# A helical minibinder against a PemK/MazF family toxin

The target is a type II toxin-antitoxin system PemK/MazF family toxin from a Bacillota bacterium.

Target sequence: MKGKKMMKINKGSIYYTNMVQNEKNSTPVLVIQNNIGNEINSTTIITPIIEKEYKGKRKITHIELESLKNIRPNSIVCLEQIRTINKSELHGFVCMLKEREIRKIDKAIKISLGLN

Starting binder sequence: DYEKALRELKDEMRRANGELFRRLKAVGGDEAAARAIVAEFKRDMLRFIQSKFSPEDTRDHAELADESFDFSLDSHLAAVAQ

Computed backbone of the complex, before any changes:
């Protein structure tokens, strides 16, 4: 008898998805939705990880983290592009952020959204 | 050098995960085929890692690759079950 499969998604984890941008290549994304939502909902909330091309002013929404070296040099979390996707569009687990990195992201999200 | 091998591995993992996703979609609900495809990707990635790293370093990289591909299988099976 085939049991139900429950995909476990954790806040602070990085996965690949093909459904965020150009879709020719997998795009790394960071899960920012809380784990209660990740357990209950069919969707989760992500933000892309991109390679920093521009050497101009640092944006408050471009977050550098040590764990991003598991992806590519010069990778940043890009908080301008937060979106909801179906959990079924996530594949290819990359890594889990450290707790201090998750706190840094949470703080940056609060600032980006004008929250205290 | 080691840093070059790491970059090559990360590039190959990104490519492989994208291709695995497409191949899993193509077999739909055929779970046996999906599991066979994942096993194929694991074997191929292990061979790639062995070609780039010492035996000592191979274990950790292979475990992460297996975890990544297993997640893709789990995601696929959950999607076809709904």
């Amino acid at each position: 008898m085939k049991g139900k499969k429950m995909m476990k998604i954790n806040k602070g984890s990085i996965y690949y998805t093909n459904m965020v941008q150009n879709e020719k290549n997998s795009t790394p994304v960071l899960v920012i939705q809380n784990n209660i939502g990740n357990e209950i909902n069919s969707t989760t909330i992500i933000t892309p990880i991109i390679e920093k091309e521009y050497k101009g002013k640092r944006k408050i929404t471009h977050i550098e983290l040590e764990s991003l070296k598991n992806i590519r040099p010069n990778s940043i979390v890009c908080l301008e592009q937060i979106r909801t996707i179906n959990k079924s569009e996530l594949h290819g687990f990359v890594c889990m952020l450290k707790e201090r990195e998750i706190r840094k992201i949470d703080k940056a999200i609060k600032i980006s959204l004008g929250l205290n | 050098d080691y840093e070059k091998a790491l970059r090559e591995l990360k590039d190959e993992m990104r490519r492989a995960n994208g291709e695995l996703f497409r191949r899993l979609k193509a077999v739909g609900g055929d779970e046996a085929a999906a599991r066979a495809i994942v096993a194929e990707f694991k074997r191929d990635m292990l061979r790639f890692i062995q070609s780039k790293f010492s035996p000592e370093d191979t274990r950790d990289h292979a475990e992460l690759a297996d975890e990544s591909f297993d997640f893709s299988l789990d995601s696929h099976l959950a999607a076809v079950a709904q």

All structures were computed rather than measured, as was every verdict on whether a change strengthened, weakened or preserved binding.

## The third helix and its surroundings

The first variant, F71H, altered a phenylalanine in the binder's third helix that lay against the target's Met7, Ile9, Tyr15, Leu90, His91 and Phe93. It was predicted to bind more weakly than the starting design, and no reliable pose emerged. Histidine is smaller and more polar, probably a poor match for this largely hydrophobic patch.

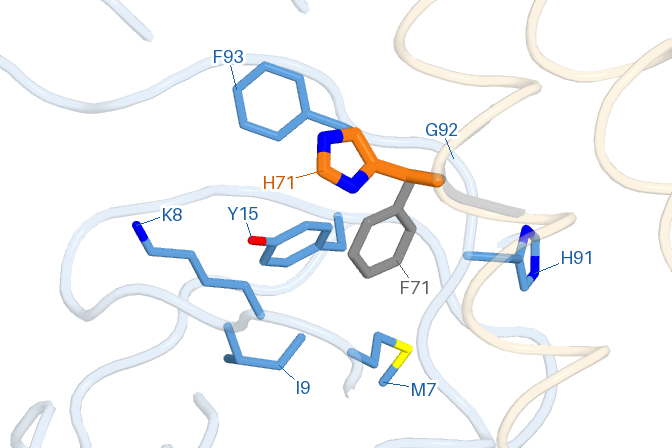
F71H laid onto the earlier pose near the target's Met7, Tyr15, His91 and Phe93, with the old side chain gray, the new one orange and target residues blue. Each close-up shows one of several predicted models, with close polar atoms joined by dashes; the text goes by what most predictions agree on, which may be fewer bonds.

R7N/S75V replaced the binder's Arg7, which had no steady partner, and Ser75, which touched the target's Met7 and hydrogen-bonded to the backbone of Ser88 and Leu90. Predicted binding was essentially unchanged, so the starting design remained the current lead. Asn7 found no partner either, while Val75 rested on the target's Met7 and Ser88. The serine's hydrogen bonds seemed dispensable, or were offset by nonpolar contact.

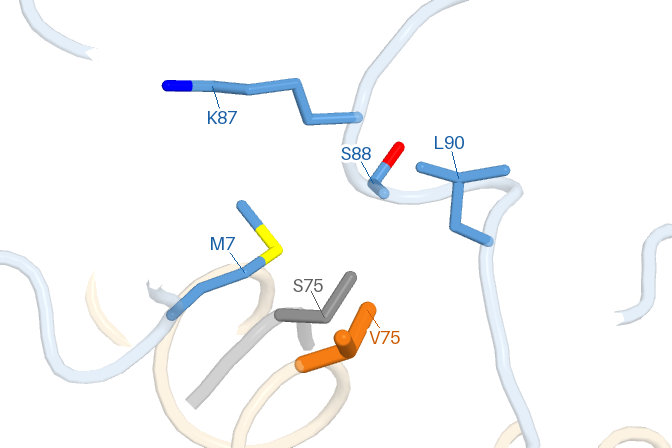
S75V beside the target's Met7, Lys87, Ser88 and Leu90.

F71V/S75N changed both binder residues that touched the target's Met7 and Leu90. The result was a predicted loss, with no dependable placement of the binder. Valine may have been too short to cover the patch under the phenylalanine, although the two changes could not be separated.

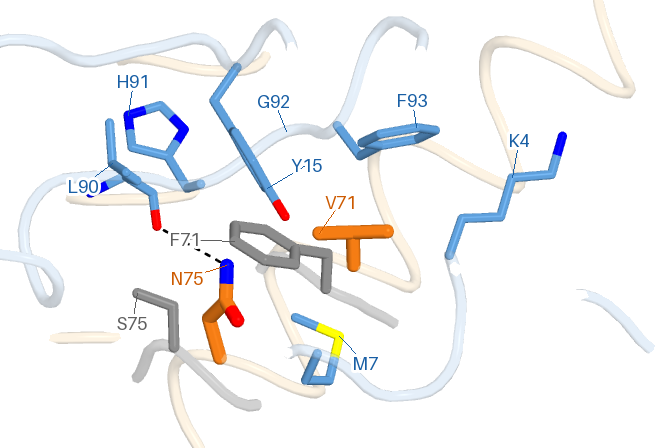
F71V/S75N near the target's Met7, Tyr15, Leu90, His91 and Phe93.

In E67W/A79V, the binder's Glu67 had leaned on the target's Phe93, and Ala79 had only grazed its Ser88. This variant was predicted to bind more weakly. Its pose was uncertain, leaving open whether either larger side chain crowded the interface.

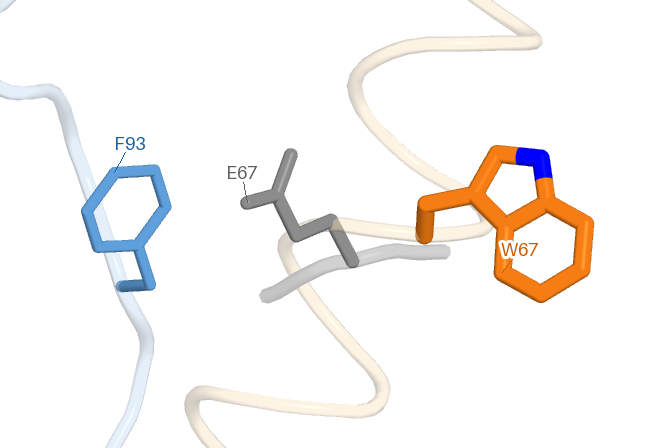
E67W laid onto the earlier pose beside the target's Phe93.

F21L/S68G combined changes in the first and third helices. The binder's Phe21 had contacted the target's Asn18 and His91, while Ser68 lay against Gly92 and hydrogen-bonded to the backbone of Phe93. A predicted loss followed, without a trustworthy pose. Removing an aromatic ring, removing a hydroxyl or loosening the helix with glycine could each have contributed.

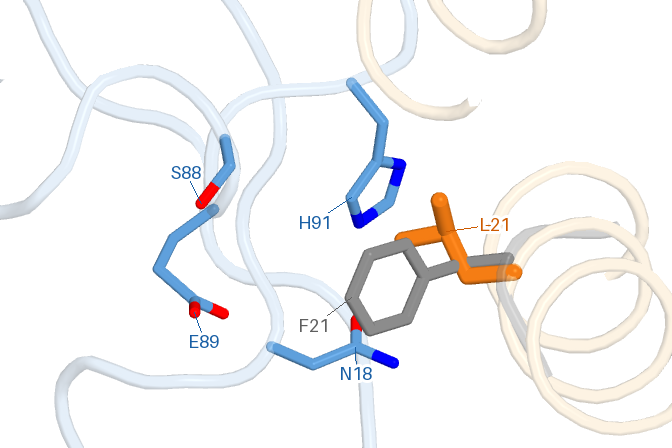
F21L laid onto the earlier pose near the target's Asn18, Ser88, Glu89 and His91.

S68H/L77I exchanged the same serine, next to the target's Gly92 and Phe93, along with the binder's Leu77, which made no lasting target contact. Weaker binding was predicted, and the complex could not be modelled with confidence. Histidine may have been too bulky so near the target's backbone, though isoleucine could also have disturbed the helix.

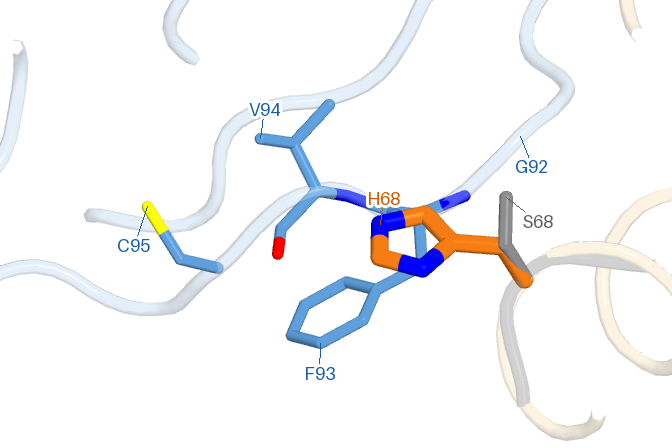
S68H laid onto the earlier pose beside the target's Gly92, Phe93, Val94 and Cys95.

## Polar contacts along both helices

N17F/R22E changed two residues of the binder's first helix: Asn17, which rested on the target's Tyr16, and Arg22, which brushed its Asn18 and Lys24. The pair brought a predicted loss. With no credible pose, neither the added bulk nor the reversed charge could be singled out, and the starting design stayed in place.

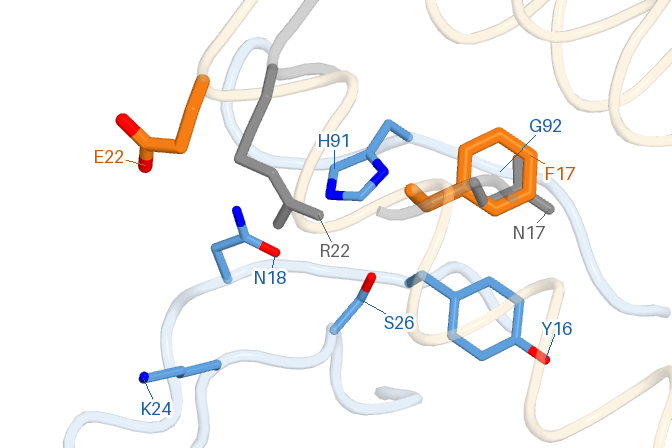
N17F/R22E near the target's Tyr16, Asn18, Lys24 and Ser26.

D74E/S75Q lengthened two neighbours in the third helix. The binder's Asp74 had scarcely reached the target's Lys5, while Ser75 touched Met7 and bonded to the Ser88 and Leu90 backbone. The variant was predicted to bind more tightly and became the current lead. Both new side chains met the target's Met7, and Gln75 hydrogen-bonded to the backbone of Lys87 and Leu90. Longer reach plausibly helped, but neither change was tested alone.

Contacts also shifted elsewhere. The binder's Gly18 and Ser68 gained hydrogen bonds to the target's Asn18 and Gly92, respectively. Its Lys10 left the target's Lys69 and Asn70 for Glu51, and its Asp11 lost a salt bridge to the target's Arg72.

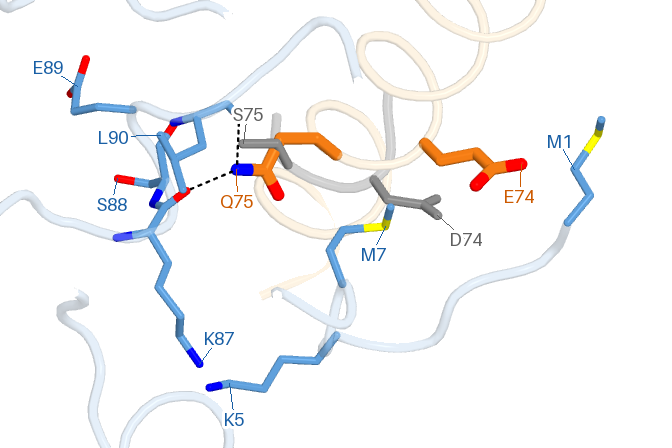
D74E/S75Q beside the target's Lys5, Met7, Lys87 and Leu90.

## The target's Arg72 loop and the Met7 edge

K10Y replaced a binder lysine that lay against the target's Arg72 and formed a salt bridge with Glu51. It gave a predicted gain and was carried forward. Tyr10 packed against the target's Pro28, Ile71 and Arg72, and the binder's Arg14 picked up contact with the target's Asn25. A flat ring suits proline and the long side chain of arginine, and that packing apparently outweighed the lost ion pair.

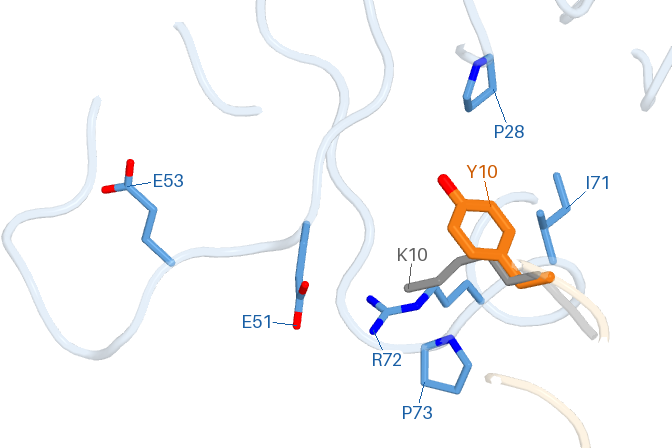
K10Y among the target's Pro28, Glu51, Ile71 and Arg72.

Q75N shortened the binder's glutamine, which in the current lead touched the target's Met7 and bonded to the Leu90 backbone. The shorter amide was predicted to bind more weakly. Asn75 kept both contacts and also bonded to the target's Lys87 backbone, so its own contacts did not explain the result. Farther away, the binder's Leu6 lost touch with the target's Pro73, while other packing was gained. Gln75 was retained.

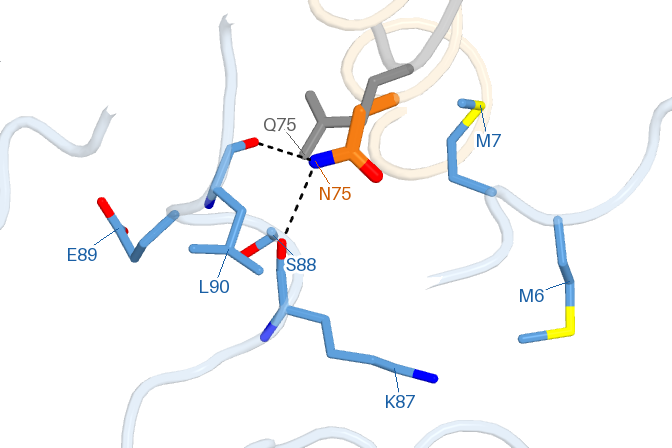
Q75N beside the target's Met7, Lys87 and Leu90.

R7Y changed a binder arginine that now sat close to the like charge of the target's Arg72. Tighter binding was predicted, making this variant the current lead. Tyr7 lay against the target's Arg72 and Pro73 and hydrogen-bonded to Asn74. Relief of repulsion may have helped, but the earlier R7N/S75V had also removed the charge without a predicted gain, suggesting that the tyrosine's own contacts mattered.

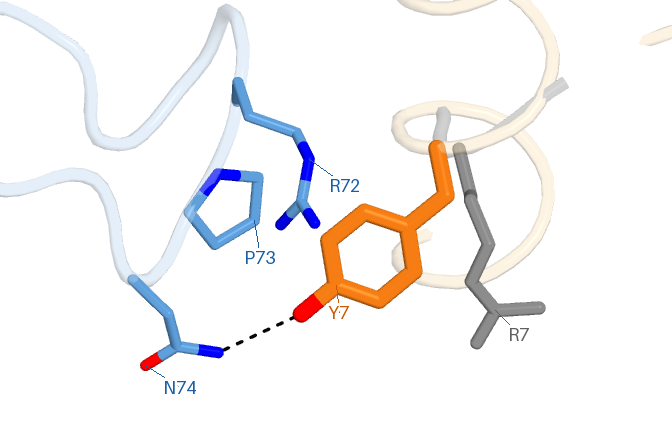
R7Y against the target's Arg72, Pro73 and Asn74.

## Contacts near the target's Ser26 and His91

G18Q/E67M altered the binder's Gly18, whose backbone hydrogen-bonded to the target's Asn18 and Ser26, and Glu67, which touched the target's Phe93. The predicted loss was large. Met67 still met Phe93, while Gln18 contacted the target's Asn25 and bonded to Ser26 but no longer to Asn18. The binder's Leu6 and Tyr7 also lost contacts with the Arg72 loop, although Tyr10 and Asp11 gained some. A side chain at position 18 may have displaced the helix, but the methionine's share was unknown.

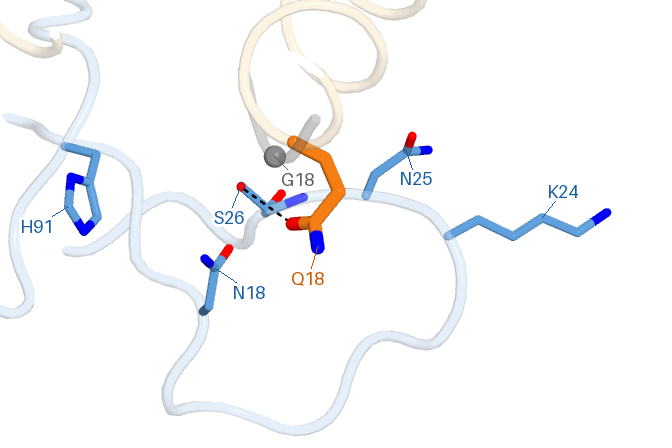
G18Q near the target's Asn18, Asn25 and Ser26.

N17P put proline where the binder's asparagine had rested on the target's Tyr16. It was predicted to bind far more weakly, and no convincing pose was found. Proline lacks the amide hydrogen that a helix needs and probably distorted this stretch beside Gly18.

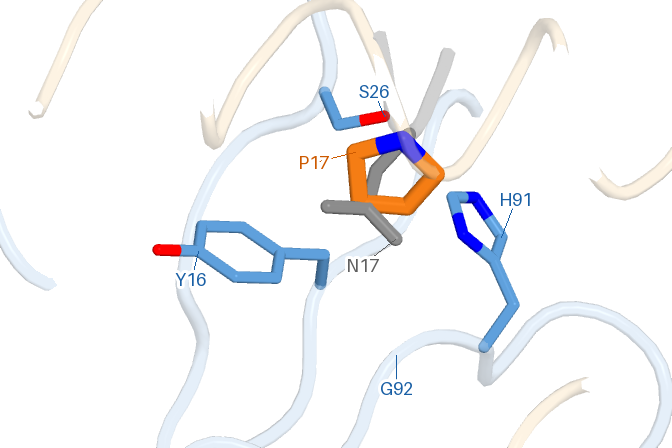
N17P near the target's Tyr16, Ser26 and His91.

F71L/Q75P replaced the binder's ring against the target's Met7, Tyr15, His91 and Phe93, together with the glutamine that bonded to the target's Leu90 backbone. A large predicted loss resulted, and the pose was unresolved. Leucine offered less surface and proline could have bent the third helix, so either might have been responsible.

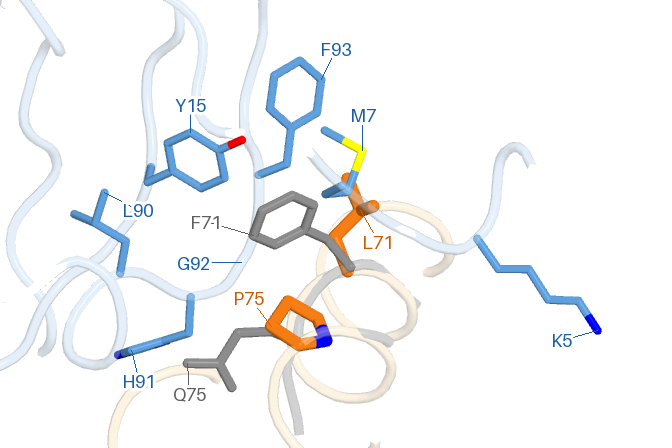
F71L/Q75P near the target's Met7, Tyr15, Leu90, His91 and Phe93.

## The binder's outer surface and first helix

D60R reversed the charge of a binder residue with no steady target contact. Predicted binding stayed about level, and the current lead was kept. Arg60 found no partner either, consistent with a position outside the interface.

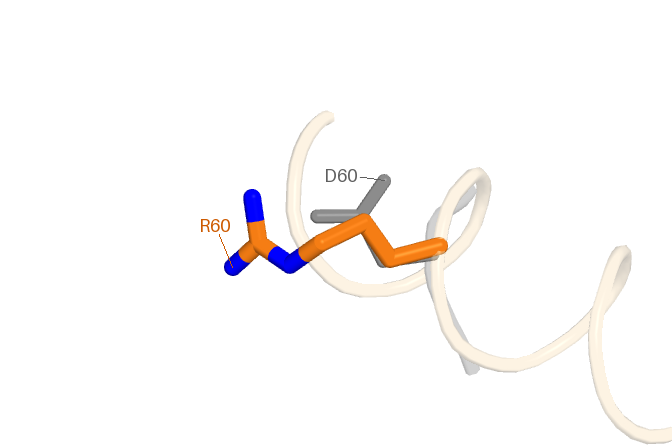
D60R, with no target residue close enough to be drawn.

Y10W enlarged the binder's ring that lay on the target's Pro28 and Arg72. The variant was predicted to bind more weakly. Trp10 touched the target's Ile71, Arg72 and Pro73 but not Pro28, suggesting that the larger ring could not settle where tyrosine had.

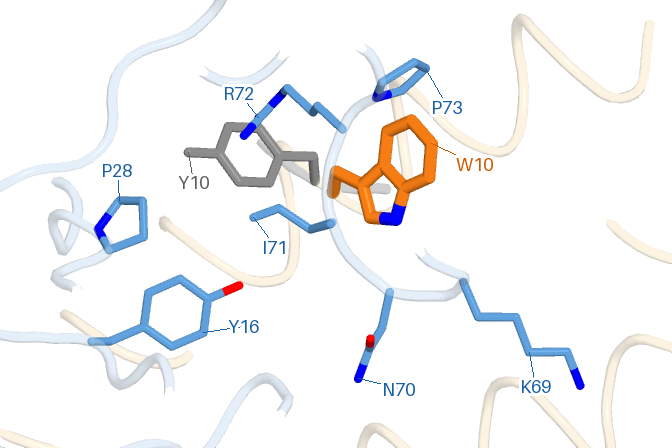
Y10W among the target's Pro28, Ile71, Arg72 and Pro73.

F21L, now on its own, replaced the binder's phenylalanine against the target's His91. It produced a large predicted loss. Leu21 still touched His91, so the contacts alone did not account for this. A broad aromatic face may have fitted the histidine better or helped to brace the binder's helices.

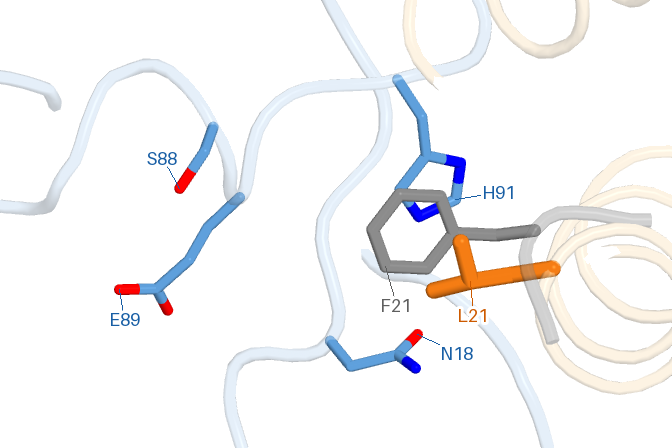
F21L near the target's Asn18, Glu89 and His91.

R15L changed a binder arginine that made only glancing contact with the target's Asn25. Much weaker binding was predicted. Leu15 packed against Asn25, but the binder's Gly18 lost its backbone hydrogen bond to the target's Asn18. A nonpolar side chain beside this polar loop may have shifted the close backbone fit.

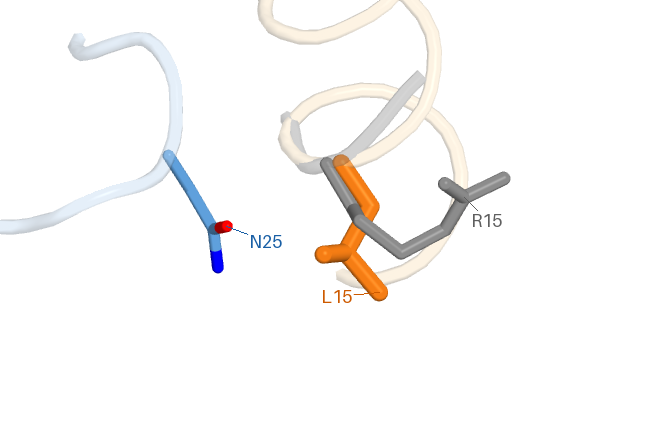
R15L beside the target's Asn25.

F21N/E67F changed the binder residues touching the target's His91 and Phe93, respectively. It was predicted to bind far more weakly. Both contacts persisted, but the binder's Tyr10 left the target's Pro28, and its Asp11 approached the like charge of the target's Glu51. Losing Phe21 was a plausible cause, given F21L, although the effect of Phe67 was not isolated.

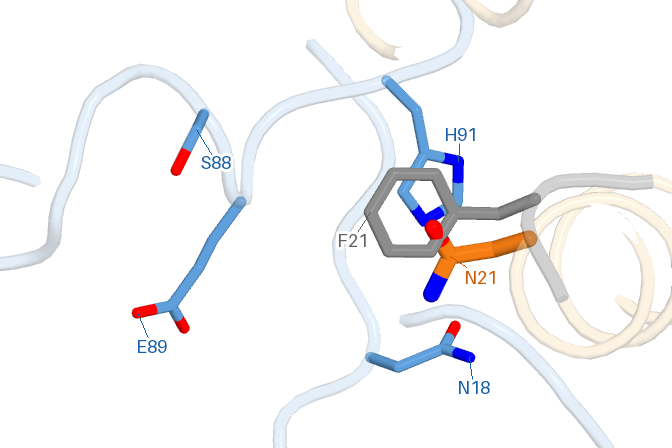
F21N near the target's Asn18, Glu89 and His91.

## What the target asks of a binder

The best design carried R7Y/K10Y/D74E/S75Q. It was predicted to bind far more tightly than the starting design, with a confidently modelled interface.

Final binder sequence: DYEKALYELYDEMRRANGELFRRLKAVGGDEAAARAIVAEFKRDMLRFIQSKFSPEDTRDHAELADESFDFSLEQHLAAVAQ

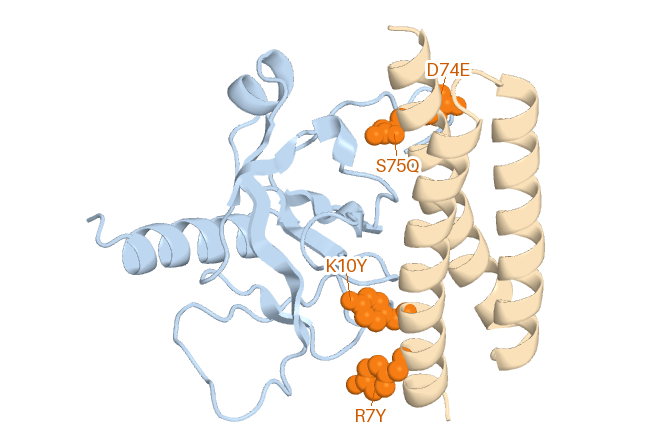
The final complex, with the target pale blue, the binder pale orange and the side chains that differ from the start as orange spheres.

The predictions favored aromatic side chains at four binder positions. Phe71 covered the target's Met7, Tyr15, His91 and Phe93, and Phe21 met His91. Tyr7 and Tyr10 engaged the target's Arg72 loop and Pro28, where they fared better than the original positively charged residues. Size mattered, since tryptophan at position 10 brought a predicted loss.

Between these anchors, the favored design kept small residues close to the target's backbone: Gly18 by Asn18 and Ser26, and Ser68 by Gly92 and Phe93. It also retained Arg15 and Asn17 in the first helix and Glu67 in the third, though the evidence for positions 18, 67 and 68 came only from paired changes. At the target's Met7 edge, the predictions favored Glu74 with Gln75, and glutamine over asparagine.

They argued against proline in the contacting helices, smaller side chains in place of either phenylalanine, and leucine at position 15. A new contact or hydrogen bond did not by itself ensure a predicted gain, particularly when the close fit elsewhere was disturbed.